Scientist: A lysine on a loop of Bacillaceae preprotein translocase subunit YajC stands out at the edge of a site made mostly of strands. The target sequence is MVVIQYFDNTLLVLTQLVRQIPSVGDDIKIKGRKGKVISVTEMEGNIVRINVAFEKNHQKTIPLIR

The starting antibody Fv is VH: EVQLVQSGAEVKKPGESLRISCKGSGYDFTLFSIEWVRQMPGKGLEWMGDIISYYSNTNYSPSFQGHVTISADKSISTAYLQWSSLKASDTAMYYCARLGITTGQAFQYWGQGTLVTVSS VL: DIVMTQTPLSLPVTPGEPASISCKSSQSLFNDYTDDYQLTWYLQKPGQSPQLLIYHASSRASGVPDRFSGSGSGTDFTLKISRVEAEDVGVYYCQNEYERPFTFGQGTKLEIK

Predicted structure:
């Protein structure tokens, strides 16, 4: 069991305890949003950080990420 | 052990500025966001926004966008909530919180709260 | 924004009796990645910070007594206390952990009558 932080660029979208770490290039779907794993980074404290390139499912008004 | 320690109670007048703080210890401050929650007297909890200091990514609830500023100084593991011009309606208890490791997006750890009183 | 609606807002109970609190979300909180619901319950006892009771709709946080249970799916969630004790007095909040803003329900004040 591994704790993974899933990021959309700089936005943390999910922290989750999972059984397996995804690999770069994997297709992934989180909370109805499809995406592709673009990086996997081991962090301190036995946390893995994953960046996902999410598809645009619907245009939303969202603040720019800084 | 994870701890969130907030600055002390404040008594202010309308129009004054204020910055309150939340210091995280017992973990790497850059690994988790700090969440800010308001509780007006006799009212419920309201999520105000959060910040991940590693990326300086700040997110605001629409209700608080433009009314407060959330910031952090990762060198001292501290997040801040600040007002440039307080209003009487800003009188409230303010909590900081952090997600748990194994509890998903739930706020496992909470500061003790900072009571802000704004009155003439 | 996801709107969280709790009922009742006030819940007087006799010690030893069960209590039930409803929370409804304006959209599904289902996380299809891990097949769970992103719904959290907190208890705020008088004069204290909120404390985590239930996460993922039905998982009890560490140290939470077995008399607390959460259930539900989709948009309809329930917190149950099988036998209310005096120490359970306080305000119960549900929260959307699905997406920002992480909105709370209005709170349910549980009181001993």
């Amino acid at each position: 069991m591994v704790v993974i932080q899933y990021f959309d660029n700089t936005l943390l979208v999910l922290t989750q305890l999972v059984r397996q770490i995804p690999s770069v290039g994997d297709d992934i779907k989180i909370k109805g949003r499809k995406g592709k794993v673009i990086s996997v980074t081991e962090m301190e404290g036995n946390i893995v950080r994953i960046n996902v390139a999410f598809e645009k499912n619907h245009q939303k008004t969202i603040p720019l990420i800084r | 052990e994870v701890q969130l320690v907030q600055s002390g109670a404040e008594v202010k007048k309308p129009g004054e500025s204020l910055r309150i703080s939340c210091k995280g210890s017992g973990y790497d401050f850059t690994l988790f966001s700090i969440e800010w929650v308001r509780q007006m007297p006799g009212k419920g909890l309201e999520w105000m926004g959060d910040i991940i200091s590693y990326y300086s990514n700040t997110n605001y609830s629409p209700s608080f966008q433009g009314h407060v500023t959330i910031s952090a100084d990762k060198s001292i593991s501290t997040a801040y909530l600040q007002w440039s011009s307080l209003k009487a309606s800003d009188t409230a208890m303010y909590y900081c919180a952090r997600l748990g490791i194994t509890t998903g997006q739930a706020f496992q750890y909470w500061g003790q709260g900072t009571l802000v009183t704004v009155s003439s | 924004d996801i709107v969280m609606t709790q009922t009742p807002l006030s819940l007087p109970v006799t010690p030893g009796e069960p209590a039930s609190i409803s929370c409804k979300s304006s959209q599904s909180l289902f996380n299809d990645y891990t097949d769970d619901y992103q719904l959290t319950w907190y208890l705020q006892k008088p004069g204290q910070s909120p404390q985590l009771l239930i996460y993922h709709a039905s998982s009890r946080a560490s140290g939470v007594p077995d008399r607390f249970s959460g259930s539900g799916s989709g948009t309809d969630f329930t917190l149950k206390i099988s036998r209310v004790e005096a120490e359970d007095v306080g305000v119960y909040y549900c929260q959307n952990e699905y997406e920002r803003p992480f909105t709370f329900g209005q709170g349910t004040k549980l009181e001993i009558k």

What meets that lysine?

Colleague: Light-chain loops CDR-L1 and CDR-L3 surround it, at K31. Binder residues carry HC or LC for heavy or light chain, unprefixed residues are the target's, and numbering is sequential along each chain. All structures and outcomes here are predicted, with no binding measured.

Scientist: What does HC G104A/LC T34V do?

Colleague: It ranks far worse than the start. HC G104 grazes T15 and LC T34 rests on Q16, but the mutant has no reliable pose. Crowding at the glycine's position or loss of the threonine hydroxyl could be responsible.

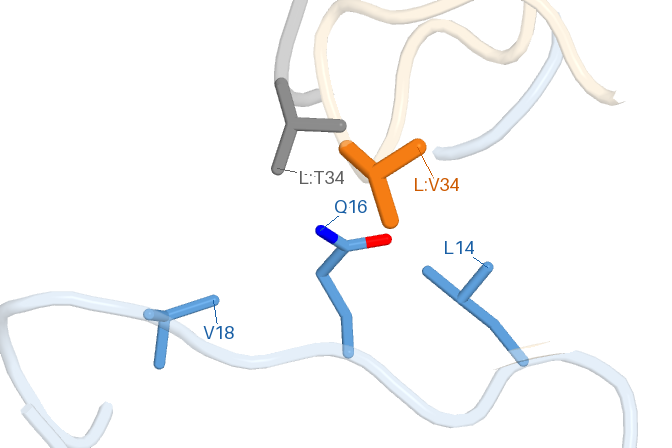
LC T34V overlaid on the earlier pose near L14 and Q16, with the old side chain gray, the new orange and target residues blue. Each close-up shows one of several predicted models, with close polar atoms joined by dashes; the text counts only contacts that most of the models share.

Scientist: And HC Y55W/HC G104S?

Colleague: The calculation strongly disfavors it and cannot place it confidently. HC Y55 lies against F7 and T10, where tryptophan may be too bulky. Alternatively, HC position 104 may have no room for a side chain.

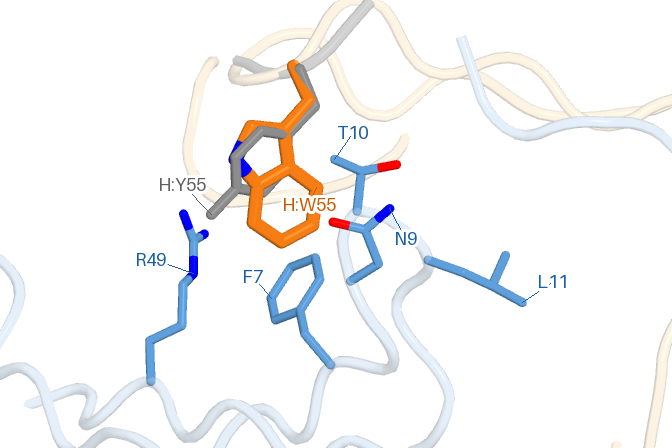
HC Y55W on the earlier pose, near F7 and T10.

Scientist: How about HC N57K/LC Y98K?

Colleague: It comes out far behind, with its pose uncertain. HC N57 hydrogen-bonds to T10, which a long lysine may fail to do. LC Y98 lies against K31, so lysine there would bring like charges together.

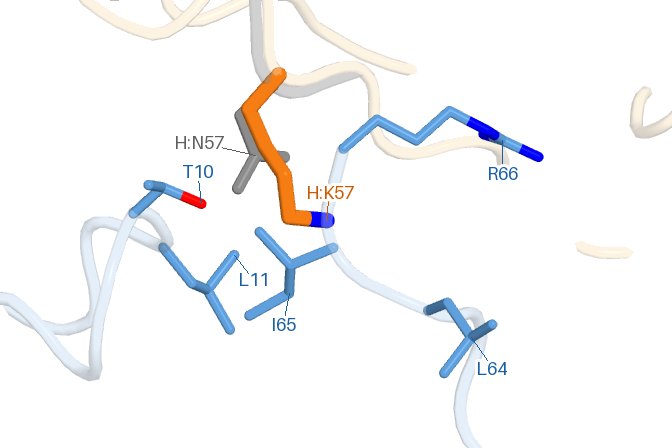
HC N57K on the earlier pose, near T10 and L11.

Scientist: What happens with LC E97N/LC R100L?

Colleague: It is predicted to bind far worse, and no dependable pose emerges. LC R100 touches L11 and hydrogen-bonds to the L12 backbone, something a leucine side chain cannot do. LC E97 only brushes K31, though its charge may help.

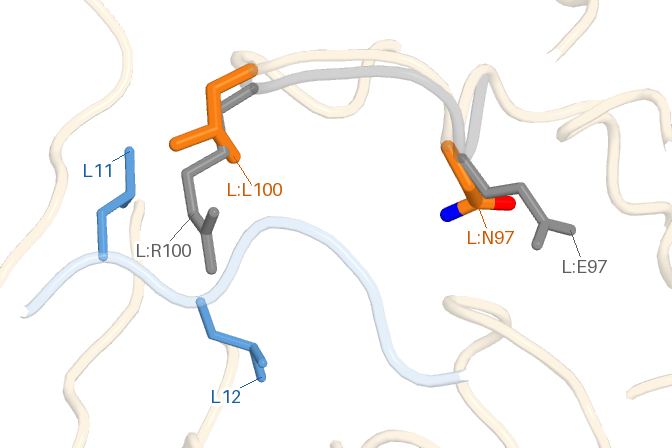
LC E97N/LC R100L on the earlier pose, with L11 and L12.

Scientist: And HC S56R/LC N31E?

Colleague: It ranks far better and becomes the working design. LC N31 simply touches K31, whereas the glutamate forms a salt bridge with it, hydrogen-bonds to its backbone and lies against L14 and I30. Neighboring LC D32 gives up its contacts with K31 and G32. HC position 56 has no steady contact before or after, so the new charge pair is the likelier cause, although the replacements come together.

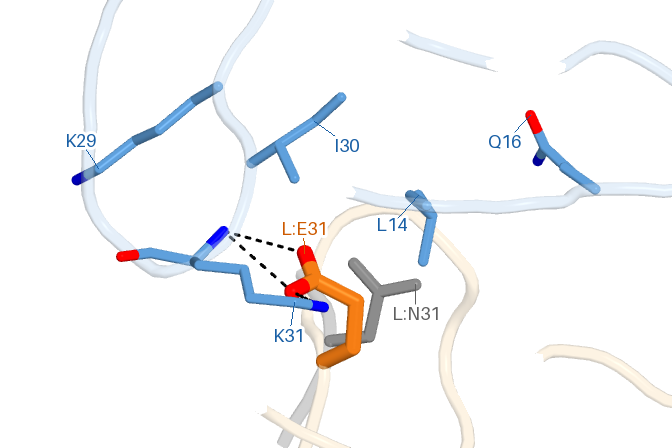
LC N31E beside L14, I30 and K31.

Scientist: What about HC I52F/LC E31N?

Colleague: It falls far behind the working design. The phenylalanine keeps F7 and adds L12 and R49, but the asparagine loses the salt bridge and backbone hydrogen bond to K31. That supports a role for the glutamate, though the larger ring may also cost something.

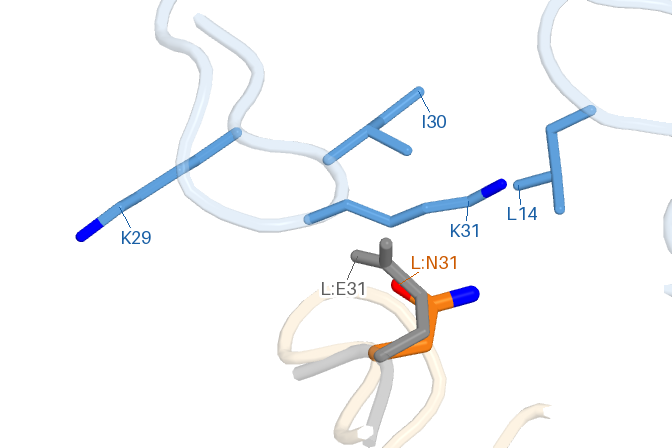
LC E31N beside L14, I30 and K31.

Scientist: How does HC D28Y/LC Y98E fare?

Colleague: It is heavily disfavored, without a trustworthy pose. Removing HC D28 from near E44 and putting an acid by K31 both look sensible electrostatically. Perhaps the LC Y98 ring against the lysine matters more, or the new tyrosine fits poorly.

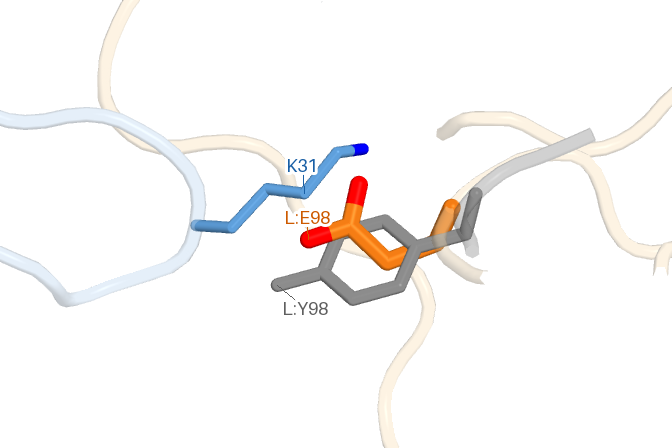
LC Y98E with K31.

Scientist: And HC I101G/LC T34S?

Colleague: This pair ranks better and is carried into the working design. HC I101 rests on V3, while glycine only skims V3, T15 and L17. LC S34 keeps Q16 but lets go of L14, and HC Q105 now settles against T15. Smaller residues may let the loops seat more comfortably, but the contacts, mostly losses, don't clearly explain the gain.

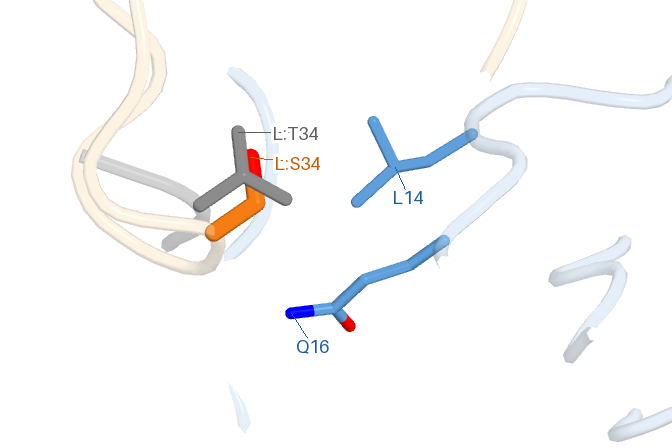
LC T34S near L14 and Q16.

Scientist: What does HC T102V/HC Q105W do?

Colleague: It is predicted to diminish binding sharply. Valine keeps the threonine's contact with L17. Tryptophan spreads over L12, V13 and L14 but loses the glutamine's hydrogen bond to the T15 backbone. Added hydrophobic contact may not compensate for leaving that strand without its polar partner.

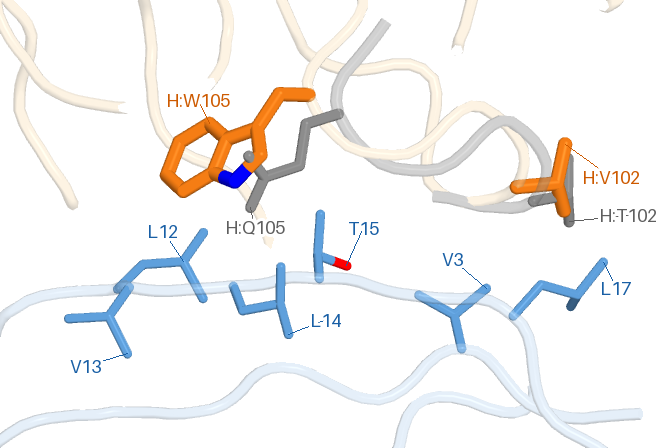
HC T102V/HC Q105W along L12 to T15 and L17.

Scientist: How about LC Y98D/LC R100L?

Colleague: It ranks far worse, and its placement is unresolved. It removes both the ring beside K31 and the arginine that bonds to the L12 backbone; either loss could matter.

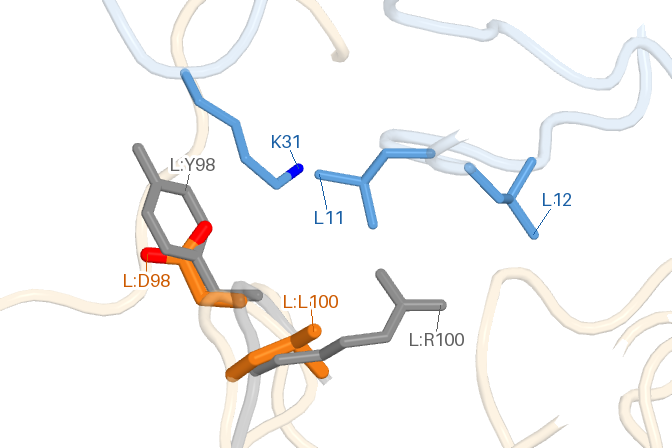
LC Y98D/LC R100L on the earlier pose, with L11, L12 and K31.

Scientist: And HC Y54D/LC S34P?

Colleague: The prediction puts it far behind. The aspartate makes a salt bridge with R49, which the tyrosine hardly reaches, and proline still touches Q16. However, LC Y33 loses its hydrogen bond to Y6 and its contacts with K29 and I30, suggesting that proline distorts CDR-L1.

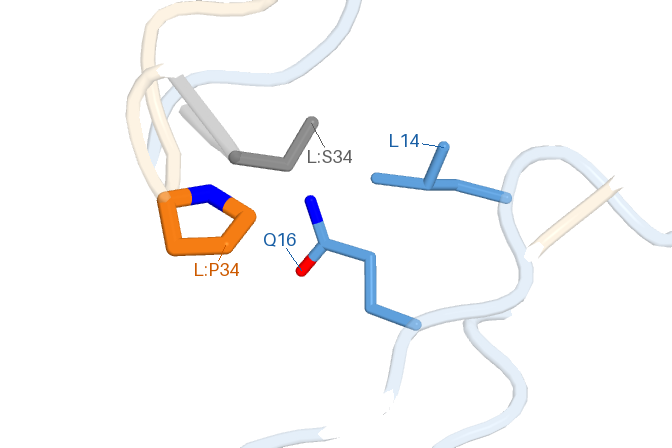
LC S34P near L14 and Q16.

Scientist: What comes of LC Y33H/LC R100M?

Colleague: It is strongly disfavored, with no settled pose. LC Y33 nestles among Y6, I28, K29 and I30, a patch that the smaller, more polar histidine may fill poorly. Methionine also lacks the arginine's hydrogen-bond donors for the L12 backbone.

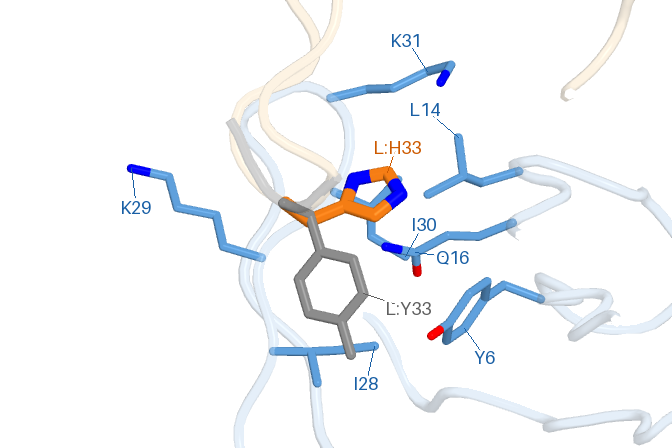
LC Y33H on the earlier pose, among Y6, I28, K29 and I30.

Scientist: And HC L31R/HC Y54R?

Colleague: It is predicted to bind far worse, in a different pose. HC L31 normally lies on M43 and I47, with its backbone hydrogen-bonded to Q5 and R49. HC R31 instead meets I21 and S23, while HC R54 pairs with E42. The arginines probably suit neither the hydrophobic patch nor nearby R49.

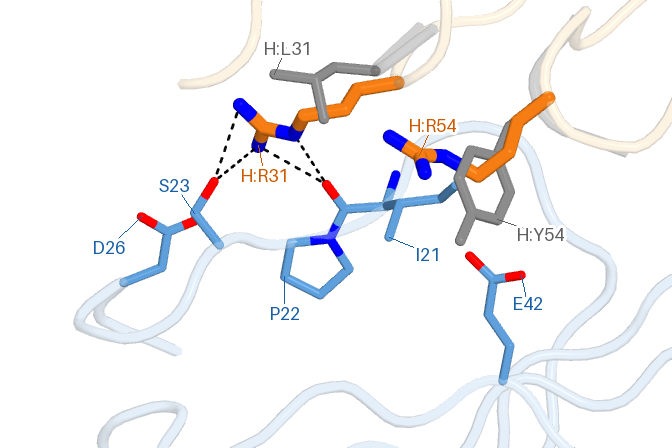
HC L31R/HC Y54R near I21, S23 and E42, with the old binder laid onto the new pose.

Scientist: What about HC N59A/LC S34F?

Colleague: It comes out far behind and cannot be placed reliably. HC N59 scarcely reaches L11, while LC S34 sits against Q16. A bulky ring crowding that spot is plausible, but unproven.

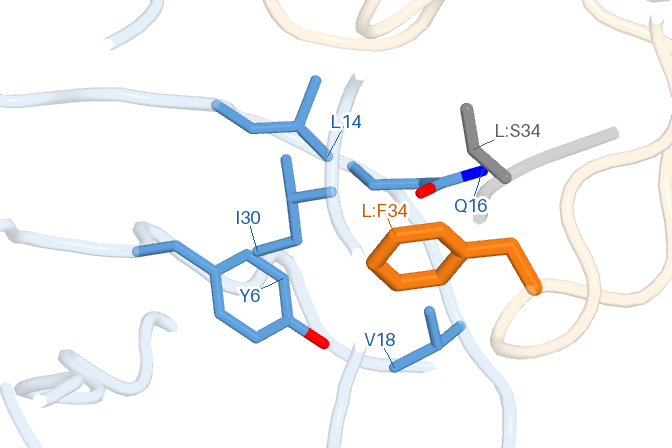
LC S34F near Y6, L14 and Q16.

Scientist: How does HC L31D/HC I52A do?

Colleague: It ranks far worse, leaving the pose in doubt. Aspartate would put charge against M43 and I47, and alanine may fall short of F7, which HC I52 touches. Both probably sacrifice hydrophobic packing.

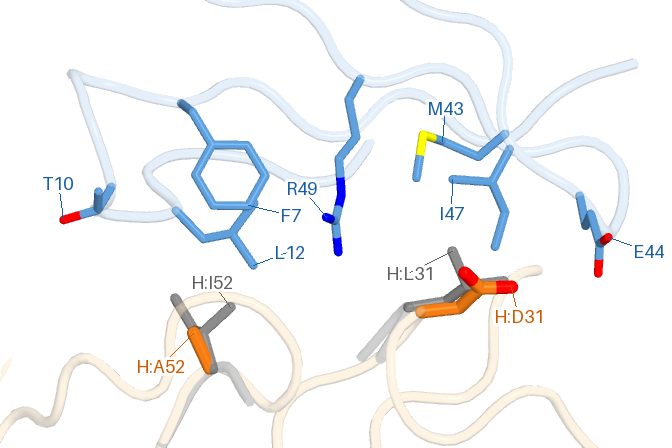
HC L31D/HC I52A on the earlier pose, with F7, M43 and I47.

Scientist: And HC G101S/LC Y98F?

Colleague: The calculation disfavors it by a wide margin. The pose shifts, and neither new residue holds a steady contact, so LC position 98 loses its packing and backbone hydrogen bond with K31. The contacts don't reveal which small change drives the shift.

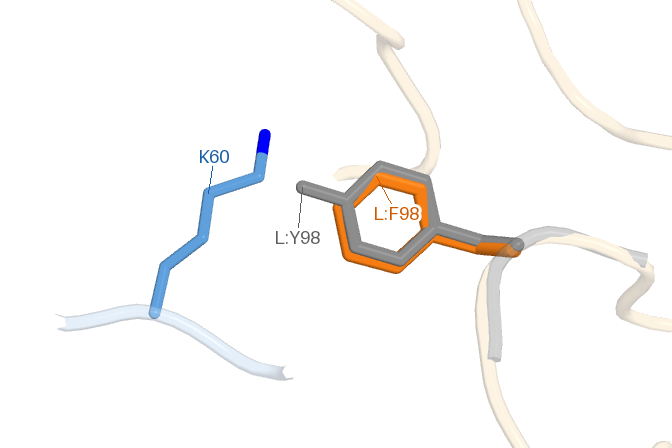
LC Y98F with K60, the old binder laid onto the new pose.

Scientist: What happens with HC F32N/HC Y55K?

Colleague: Predicted binding is much worse, with no convincing pose. HC F32 covers I47, and HC Y55 covers F7 and T10. Polar or charged side chains are probably poor substitutes for rings on these largely nonpolar surfaces.

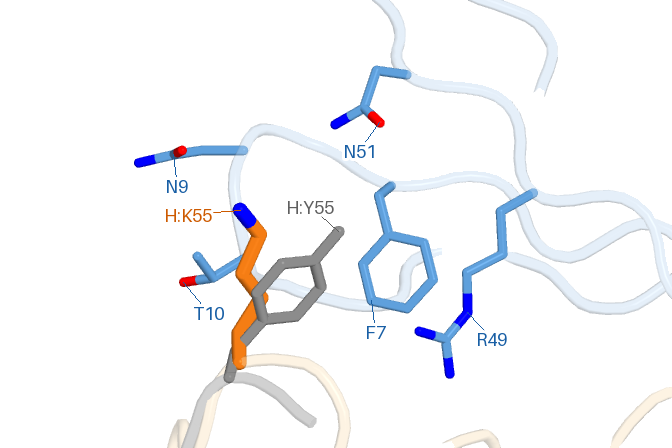
HC Y55K on the earlier pose, near F7, T10 and R49.

Scientist: And HC N57Q/LC Y33F?

Colleague: It ranks about level, so the working design stays. Glutamine preserves the amide's hydrogen bond to T10. Phenylalanine loses the hydrogen bond to Y6 but keeps the ring's contacts and adds L14, suggesting that the ring matters more than the hydroxyl.

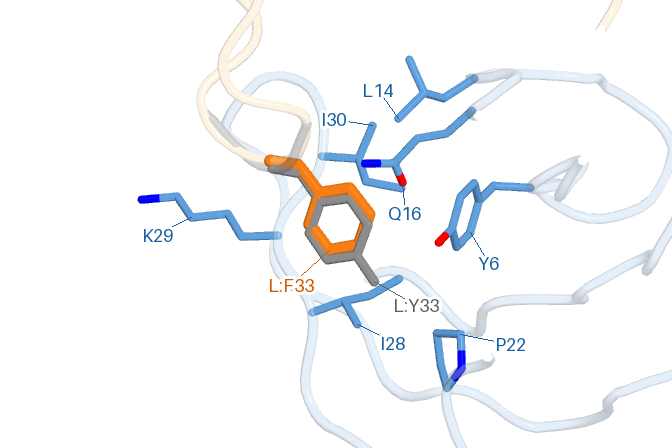
LC Y33F among Y6, L14, I28, K29 and I30.

Scientist: Which design is best overall?

Colleague: The one carrying HC S56R/HC I101G/LC N31E/LC T34S. It ranks far better than the start, with a confidently predicted interface. Its sequence is VH: EVQLVQSGAEVKKPGESLRISCKGSGYDFTLFSIEWVRQMPGKGLEWMGDIISYYRNTNYSPSFQGHVTISADKSISTAYLQWSSLKASDTAMYYCARLGGTTGQAFQYWGQGTLVTVSS VL: DIVMTQTPLSLPVTPGEPASISCKSSQSLFEDYSDDYQLTWYLQKPGQSPQLLIYHASSRASGVPDRFSGSGSGTDFTLKISRVEAEDVGVYYCQNEYERPFTFGQGTKLEIK

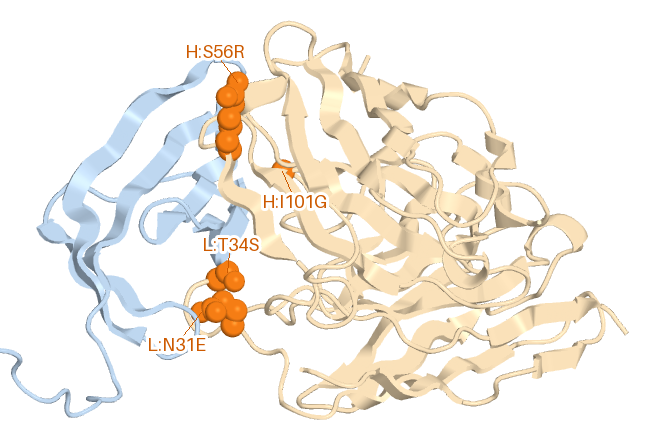
The final complex, with the target pale blue, the binder pale orange and the changed side chains as orange spheres.

Scientist: So what does this target want from a binder?

Colleague: Since the replacements come in pairs, individual preferences are inferences. Around K31, the predictions favor glutamate at LC 31 and tyrosine at LC 98, with tyrosine or phenylalanine at LC 33 against Y6 and I30. They favor hydrophobic HC L31 and HC F32 on the M43 and I47 patch, and HC I52 and HC Y55 on F7. Hydrogen bonds come from an amide at HC 57 to T10, and from HC Q105 and LC R100 to the T15 and L12 backbones.

They also favor small residues: serine at LC 34 and glycine at HC 101 and HC 104. They disfavor charge on the hydrophobic patches, proline or a large ring at LC 34, and trading hydrogen bonds to the target's backbone for hydrophobic bulk.